Q: What is the target, and where does the binder sit on it?

A: It is a CinA C-terminal domain-containing protein from an unclassified Helicobacter, possibly just one domain of it. The binder, a nanobody, is modelled against a mostly helical surface that mixes hydrophobic and charged side chains. The structures and all effects on binding are predictions, with no experiment behind them.

Q: Here is the target: MREDLSKIVIEIFKKSNQTLSIAESCTGGLLSYQFTKISGASNVFVGSVVSYQNLAKMKILGVKKELLDLYSPYSNEVIEAMLQGIMNLTDSTFGLATSGLASGSNFRDIKVGDVFIGFKERNKDSIIIKKEFKGSREEVQLSASNVAIELLYNNIDKKY

And here is the starting nanobody: QVQLQESGGGLVQPGGSLRLSCAASGSSIRSYDVGWYRQAPGKQREPVAISSISGRAAYAEPVKGRFTISRDNAQNKVYLQMNSLKPEDTAVYYCWLYLQRRPTESWGQGTQVTVSS

Computed backbone of the complex, before any changes:
Amino acid sequence: MREDLSKIVIEIFKKSNQTLSIAESCTGGLLSYQFTKISGASNVFVGSVVSYQNLAKMKILGVKKELLDLYSPYSNEVIEAMLQGIMNLTDSTFGLATSGLASGSNFRDIKVGDVFIGFKERNKDSIIIKKEFKGSREEVQLSASNVAIELLYNNIDKKY
Amino acid sequence: QVQLQESGGGLVQPGGSLRLSCAASGSSIRSYDVGWYRQAPGKQREPVAISSISGRAAYAEPVKGRFTISRDNAQNKVYLQMNSLKPEDTAVYYCWLYLQRRPTESWGQGTQVTVSS
């Protein structure tokens, strides 16, 4: 029985001496919680930042203001910068990032329910996807978290 | 460290065109966000155009549709094609490279663009 992908990732990373850090925005800490709720997570999960406002993305993660201004917070470019930022802070070998609109009003060409999700392995090109989720704020947050975990699971070596 | 040398600035009449060039040395620009900023007298330096490491371009609103940024990773060069120039485009234009993984900014010395009759 496969109960929880985050638990499987933790076991794989423990055996391969890999580490994970997470930069969240719209998921609000929910994505990070999916790892920290697992016994033994401290061997793998280094930490996370919830960069909810643009100021936090700039001050904590080092995201350039001009990327936020010209590309918007909801873009491949900002996700890339968030991934680089969290992995620079923690020296983790892997990273995840989320940014999007869980509720409220549309922003430019980004609609409510749109979430950008990024995955990075150190020294490799990032994988960044955009998903269009339906439902309440909380449903969007959970769906985005689940997709982020799936993205990580699908792109790591599973020989453990 | 990467070094940047701009060229292509000058005096041009309204409605005219210029092409700015930025030659980079010391490192490949492939891993950089690249861009152009400008600073008019008495104003703060502001972004004009960025080309991300994926090559996707974005522009400040006053220049959309008139300016085009491009990059040549093989020749280590960044360009800004400026069309339909207006007097309000008068500024010193700076080449900018940003390496997110360090992070590190690199700036050129600037090239003057003057749009005047």

How do they meet?

A: Numbering runs sequentially along each chain, with no antibody scheme. The nanobody's CDR2 and its framework residues Y37 and P47 cover target E66, L67, L70, Y71 and E77. CDR3 reaches target G62, K64, A81, Q84 and N88. Each mutant carries one nanobody substitution and is compared with the working design, the best so far.

Q: What does A58V do?

A: Predicted affinity decreases sharply. In CDR2, A58 rests against target L70 and Y71. The valine mutant cannot be placed reliably, so its contacts are unknown, though a branched side chain may be too bulky here.

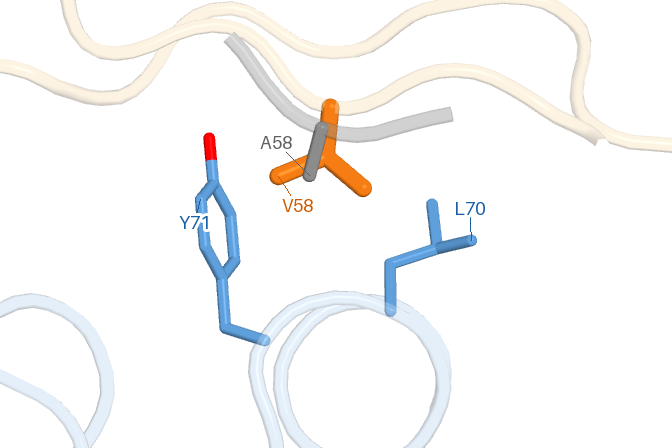
A58V beside target L70 and Y71, with the old side chain gray, the new one orange and target residues blue. Throughout, dashed lines are the polar contacts of just the one model drawn; the description keeps to bonds found in a majority of the models.

Q: And I50V?

A: It is computed to be strongly unfavorable. I50, also in CDR2, touches target E66, L67, L70 and Y71, and its backbone hydrogen bonds to Y71. The mutant has no dependable binding geometry. Valine is one carbon smaller and may underfill this largely hydrophobic patch.

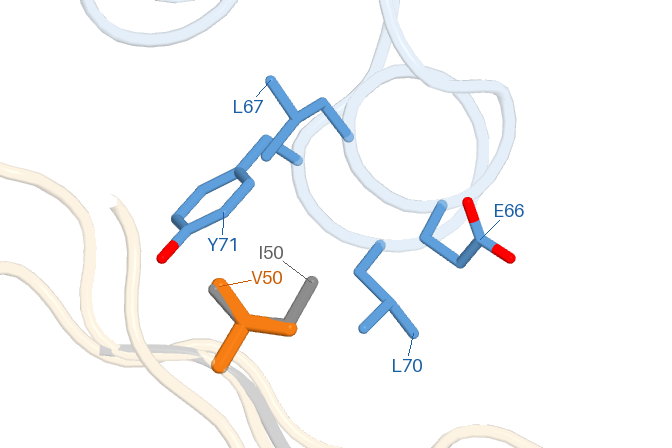
I50V with target E66, L67, L70 and Y71.

Q: What about Q100H, in CDR3?

A: Predicted affinity is about unchanged, so Q100 stays. Histidine still lies against target A81 and Q84, but lacks glutamine's hydrogen bonds to the A81 backbone and to N88. Binder I50 also leaves target L67, while binder Y98 and R101 lose hydrogen bonds to target G62 and N88, respectively. The contacts don't explain why this costs so little.

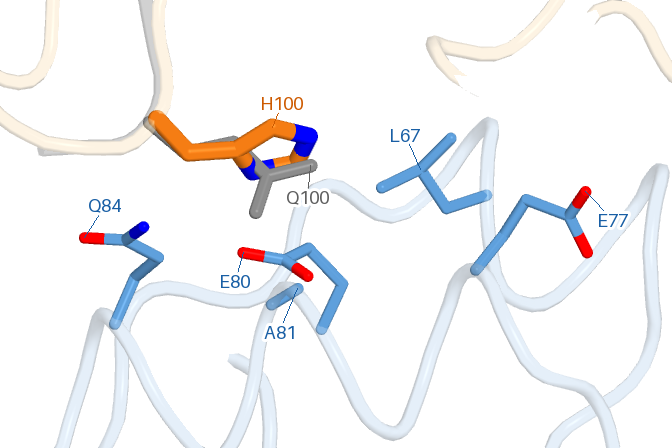
Q100H with target L67, E77, E80, A81 and Q84.

Q: How does Y98H fare?

A: Predicted affinity decreases greatly. Histidine keeps tyrosine's contact with target K64 but not its hydrogen bond to the G62 backbone. Binder I50 separates from target L67, and binder Q100 loses its backbone bond to target N88. The larger tyrosine ring may help seat CDR3.

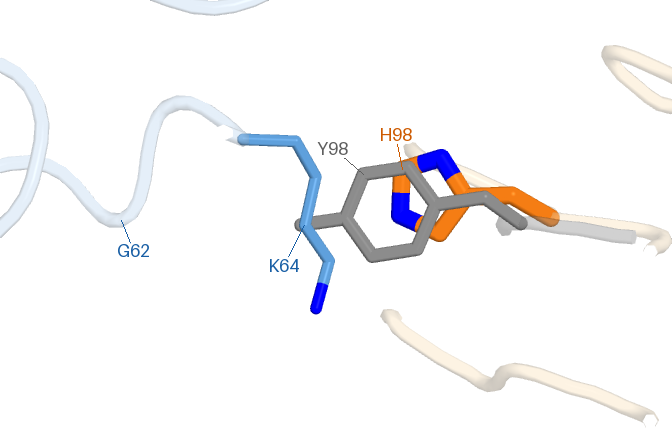
Y98H near target G62 and K64.

Q: What happens with Q100L?

A: Predicted affinity increases, and L100 enters the working design. Leucine gives up the hydrogen bond to target A81 but still lies against A81 and Q84. As with histidine, binder I50 loses target L67 and binder Y98 its bond to target G62, yet here the backbone bonds to target N88 survive. A nonpolar side chain plausibly suits the alanine's surface while preserving the loop's position.

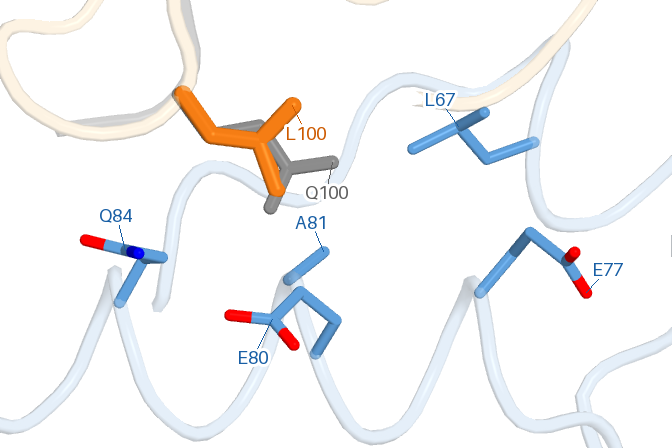
Q100L with target L67, E77, E80, A81 and Q84.

Q: And Y98I on that background?

A: It is computed to be very unfavorable. Isoleucine touches target K64 as tyrosine does, binder L100 gains contact with target G62, and binder E105 no longer sits near the like charge of target E66. However, binder P47 loses target L70, and binder R101 its backbone bond to target N88. Since Y98 already lacks its G62 bond, the ring's shape may be what matters.

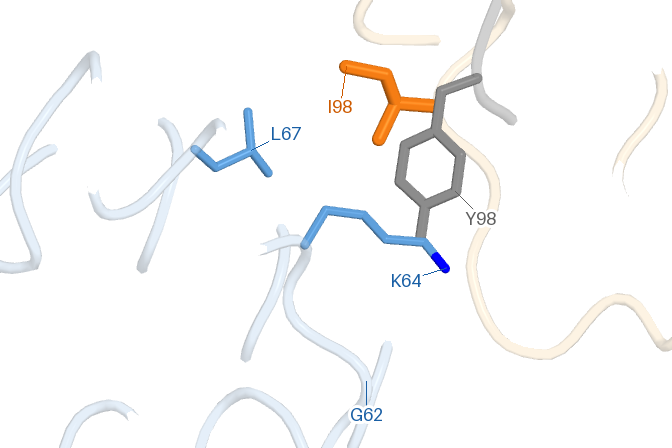
Y98I near target G62, K64 and L67.

Q: What does R56Y do in CDR2?

A: Predicted affinity decreases steeply. R56 forms a salt bridge with target E77 and meets target Y71 through packing and a backbone hydrogen bond. The mutant's placement is uncertain, but removing a positive charge beside a glutamate is a plausible cause.

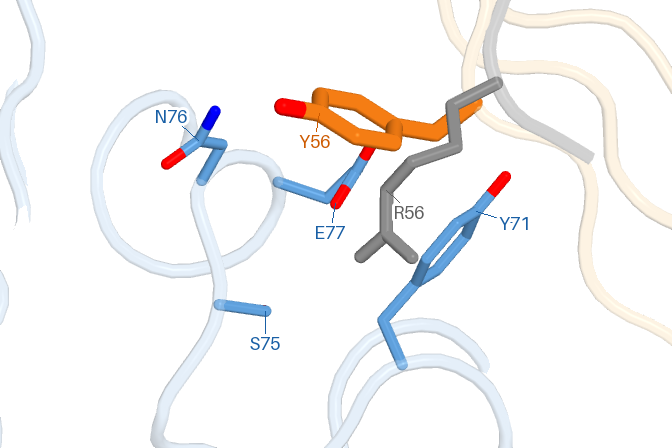
R56Y, overlaid on the earlier design's pose, with target Y71, S75, N76 and E77.

Q: And R102G, in CDR3?

A: The substitution is computed to be highly unfavorable. R102 only grazes target N88, and glycine makes no stable contact. Binder E105 also ceases to lie near target E66. Neither change explains the result, though glycine may make the loop too flexible.

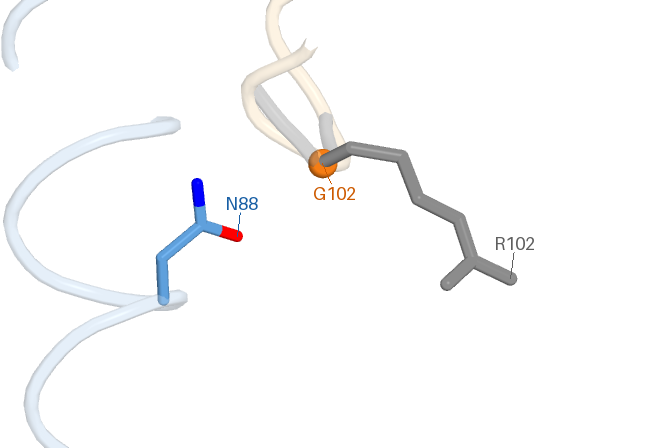
R102G near target N88.

Q: What about D33Y, in CDR1?

A: It is computed to be favorable, and Y33 joins L100 in the working design. Aspartate scarcely reaches target L67, whereas tyrosine lies against both L67 and E77. Binder W96 gains contact with target K64, and binder R101 with target Q84. The ring probably fills spare room, and removing a negative charge near an acidic surface may help.

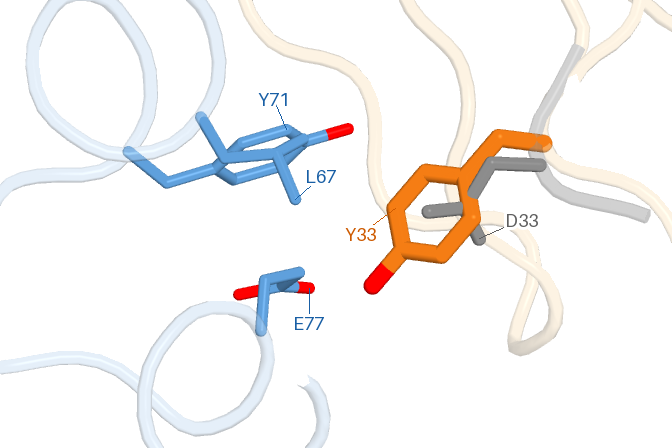
D33Y with target L67, Y71 and E77.

Q: How does S54R compare?

A: Predicted affinity hardly moves, so serine stays. This CDR2 residue just brushes target E77, while arginine brushes target E80 and S126 without forming a salt bridge. Binder S52 loses its hydrogen bond to target E77, at little apparent cost.

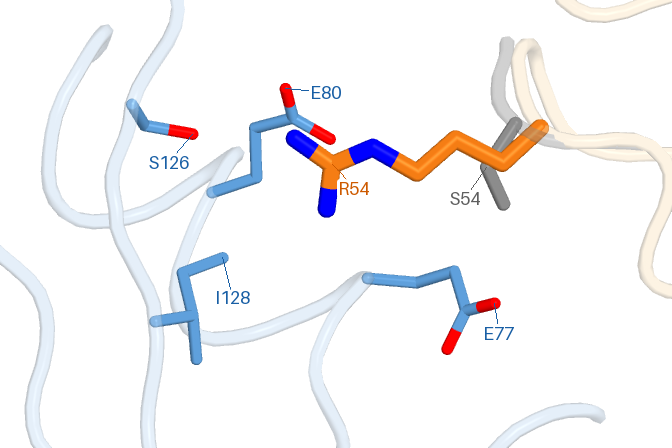
S54R with target E77, E80, S126 and I128.

Q: And Y59G?

A: It is computed to be neutral and is not kept. Tyrosine and glycine alike make only glancing contact with target L70, suggesting that this CDR2 ring adds little to the interface. Binder P47 also loses its packing against L70.

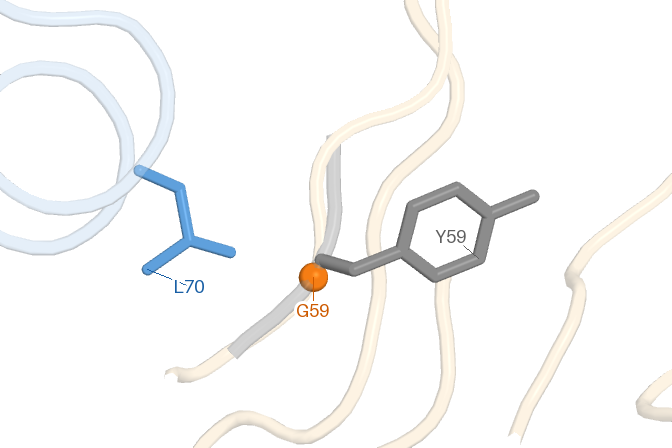
Y59G beside target L70.

Q: What does S54N do?

A: Predicted affinity stays about level, and the working design stands. Serine's faint contact with target E77 disappears, and asparagine finds no lasting partner.

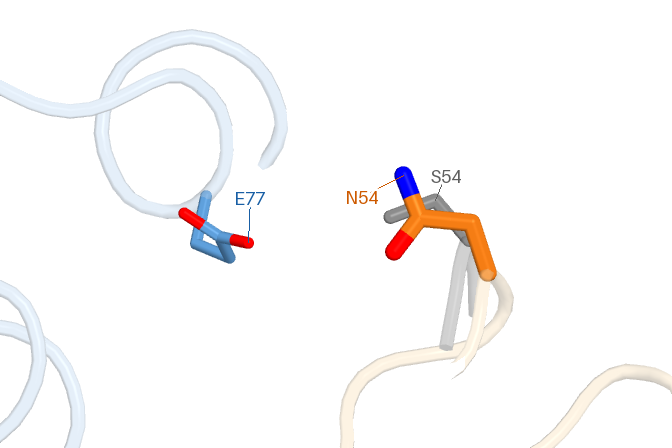
S54N near target E77.

Q: What about Y59I?

A: There is no clear change in predicted affinity, so Y59 remains. Isoleucine skims target L70 just as tyrosine does, which fits a position at the rim of the site.

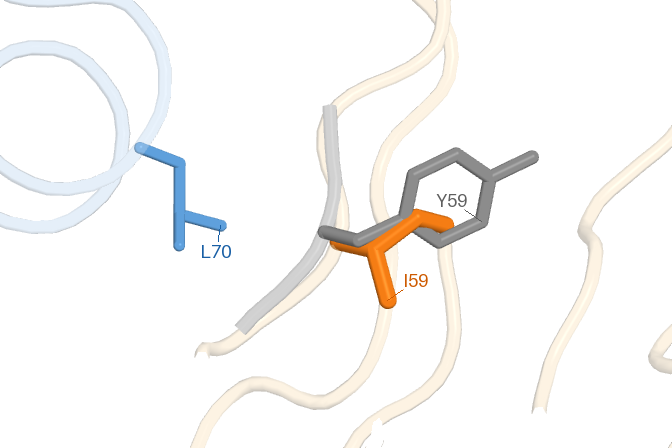
Y59I beside target L70.

Q: How does S52V fare in CDR2?

A: It is computed to be roughly neutral and is not adopted. Serine's hydrogen bonds to target Y71 and E77 go, and valine nestles against both residues. Binder R56 gains packing against target E77 while binder Y33 loses it, so the changes may cancel.

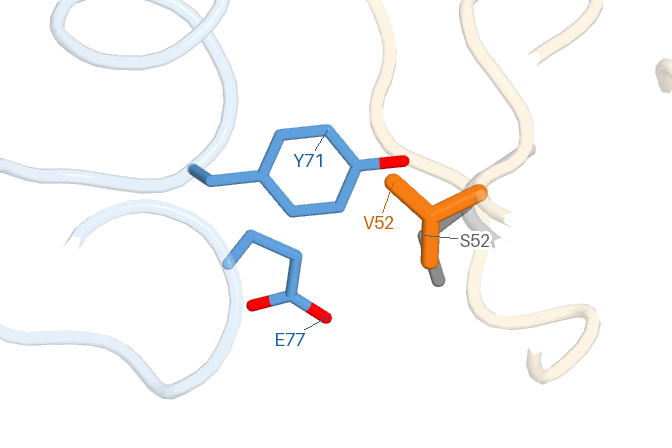
S52V with target Y71 and E77.

Q: And S54G?

A: Predicted affinity is essentially the same, and S54 is retained. Glycine gives up the marginal contact with target E77. With arginine and asparagine also tolerated, this side chain seems to matter little.

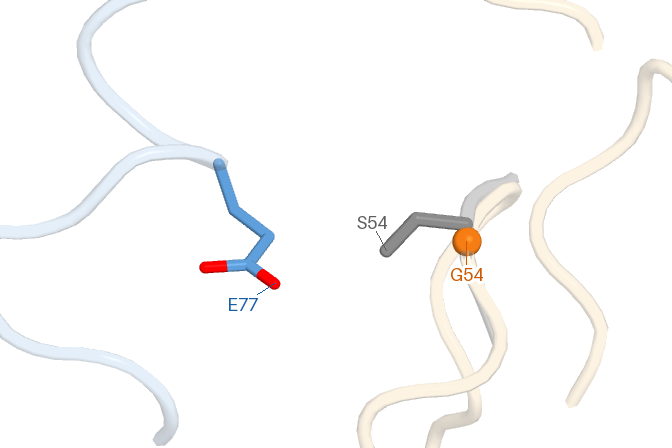
S54G near target E77.

Q: What happens with P103Q, in CDR3?

A: Predicted affinity increases, and the working design takes Q103. Proline has no consistent target contact, whereas glutamine hydrogen bonds to the backbone of target L61 and to target N88. Its long, polar side chain appears to add an anchor, outweighing the loss of binder S52's bond to target E77 and binder W96's contact with target K64.

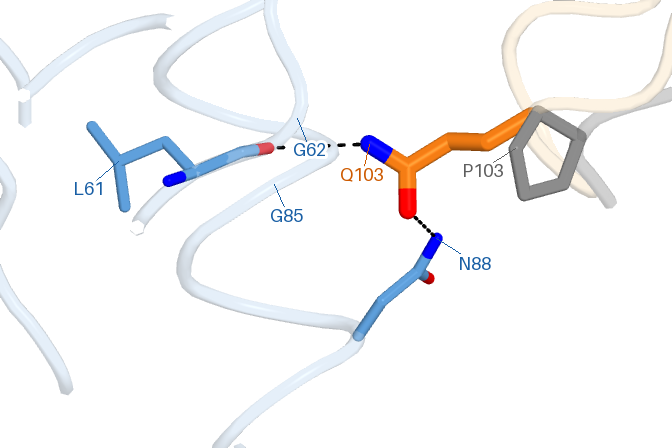
P103Q with target L61, G62, G85 and N88.

Q: What does L100R do?

A: Predicted affinity decreases markedly, so leucine stays. In the working design, L100 lies against target E80, A81 and Q84. Arginine keeps E80 and Q84 and adds a salt bridge to E80, but loses A81, which glutamine, histidine and leucine all touch. Covering that alanine seems to be worth more than the charge pair.

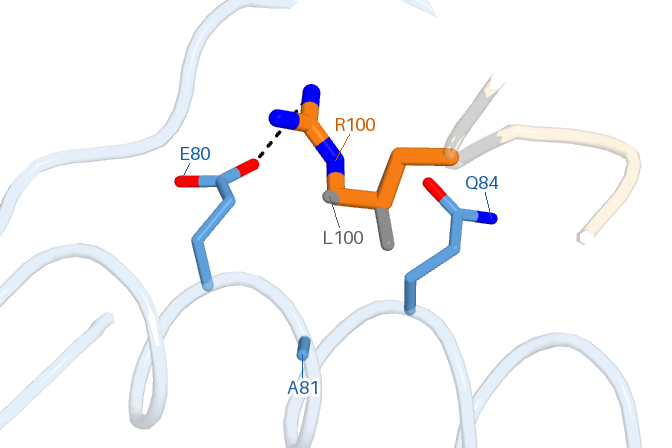
L100R with target E80, A81 and Q84.

Q: Which design comes out best overall?

A: The one carrying D33Y, Q100L and P103Q. Its predicted affinity is far above that of the start, and its interface is modelled with confidence.

Its sequence is: QVQLQESGGGLVQPGGSLRLSCAASGSSIRSYYVGWYRQAPGKQREPVAISSISGRAAYAEPVKGRFTISRDNAQNKVYLQMNSLKPEDTAVYYCWLYLLRRQTESWGQGTQVTVSS

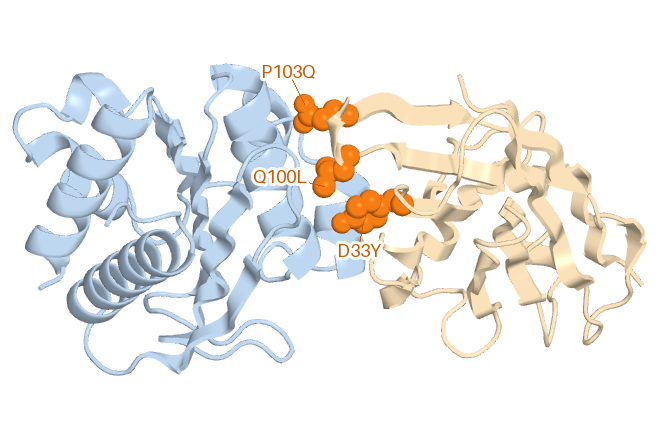
The final complex, with the target pale blue, the binder pale orange and side chains that differ from the start as orange spheres.

Q: What does this target want from a binder?

A: Around target E66, L67, L70, Y71 and E77, the predictions favor close packing with a complementary charge. On the binder, that means an aromatic Y33, a hydrophobic I50, a small A58 and a positive R56, with Y37 and P47 contacting the same patch.

In CDR3, they favor the ring of Y98 against target K64, a nonpolar L100 over target A81, and the amide of Q103 bridging target L61 and N88. Binder R101 also bonds to N88 through its backbone, and binder E105 pairs with K64. Binder positions 52, 54 and 59 tolerate the substitutions tried, without gain.

The predictions argue against enlarging A58, shortening I50, removing the charge of R56, replacing Y98 with something smaller, or putting glycine at 102 or arginine at 100. The reasons are least certain at 50, 56 and 58, where the mutants cannot be placed, and at 102, where the contacts offer no explanation.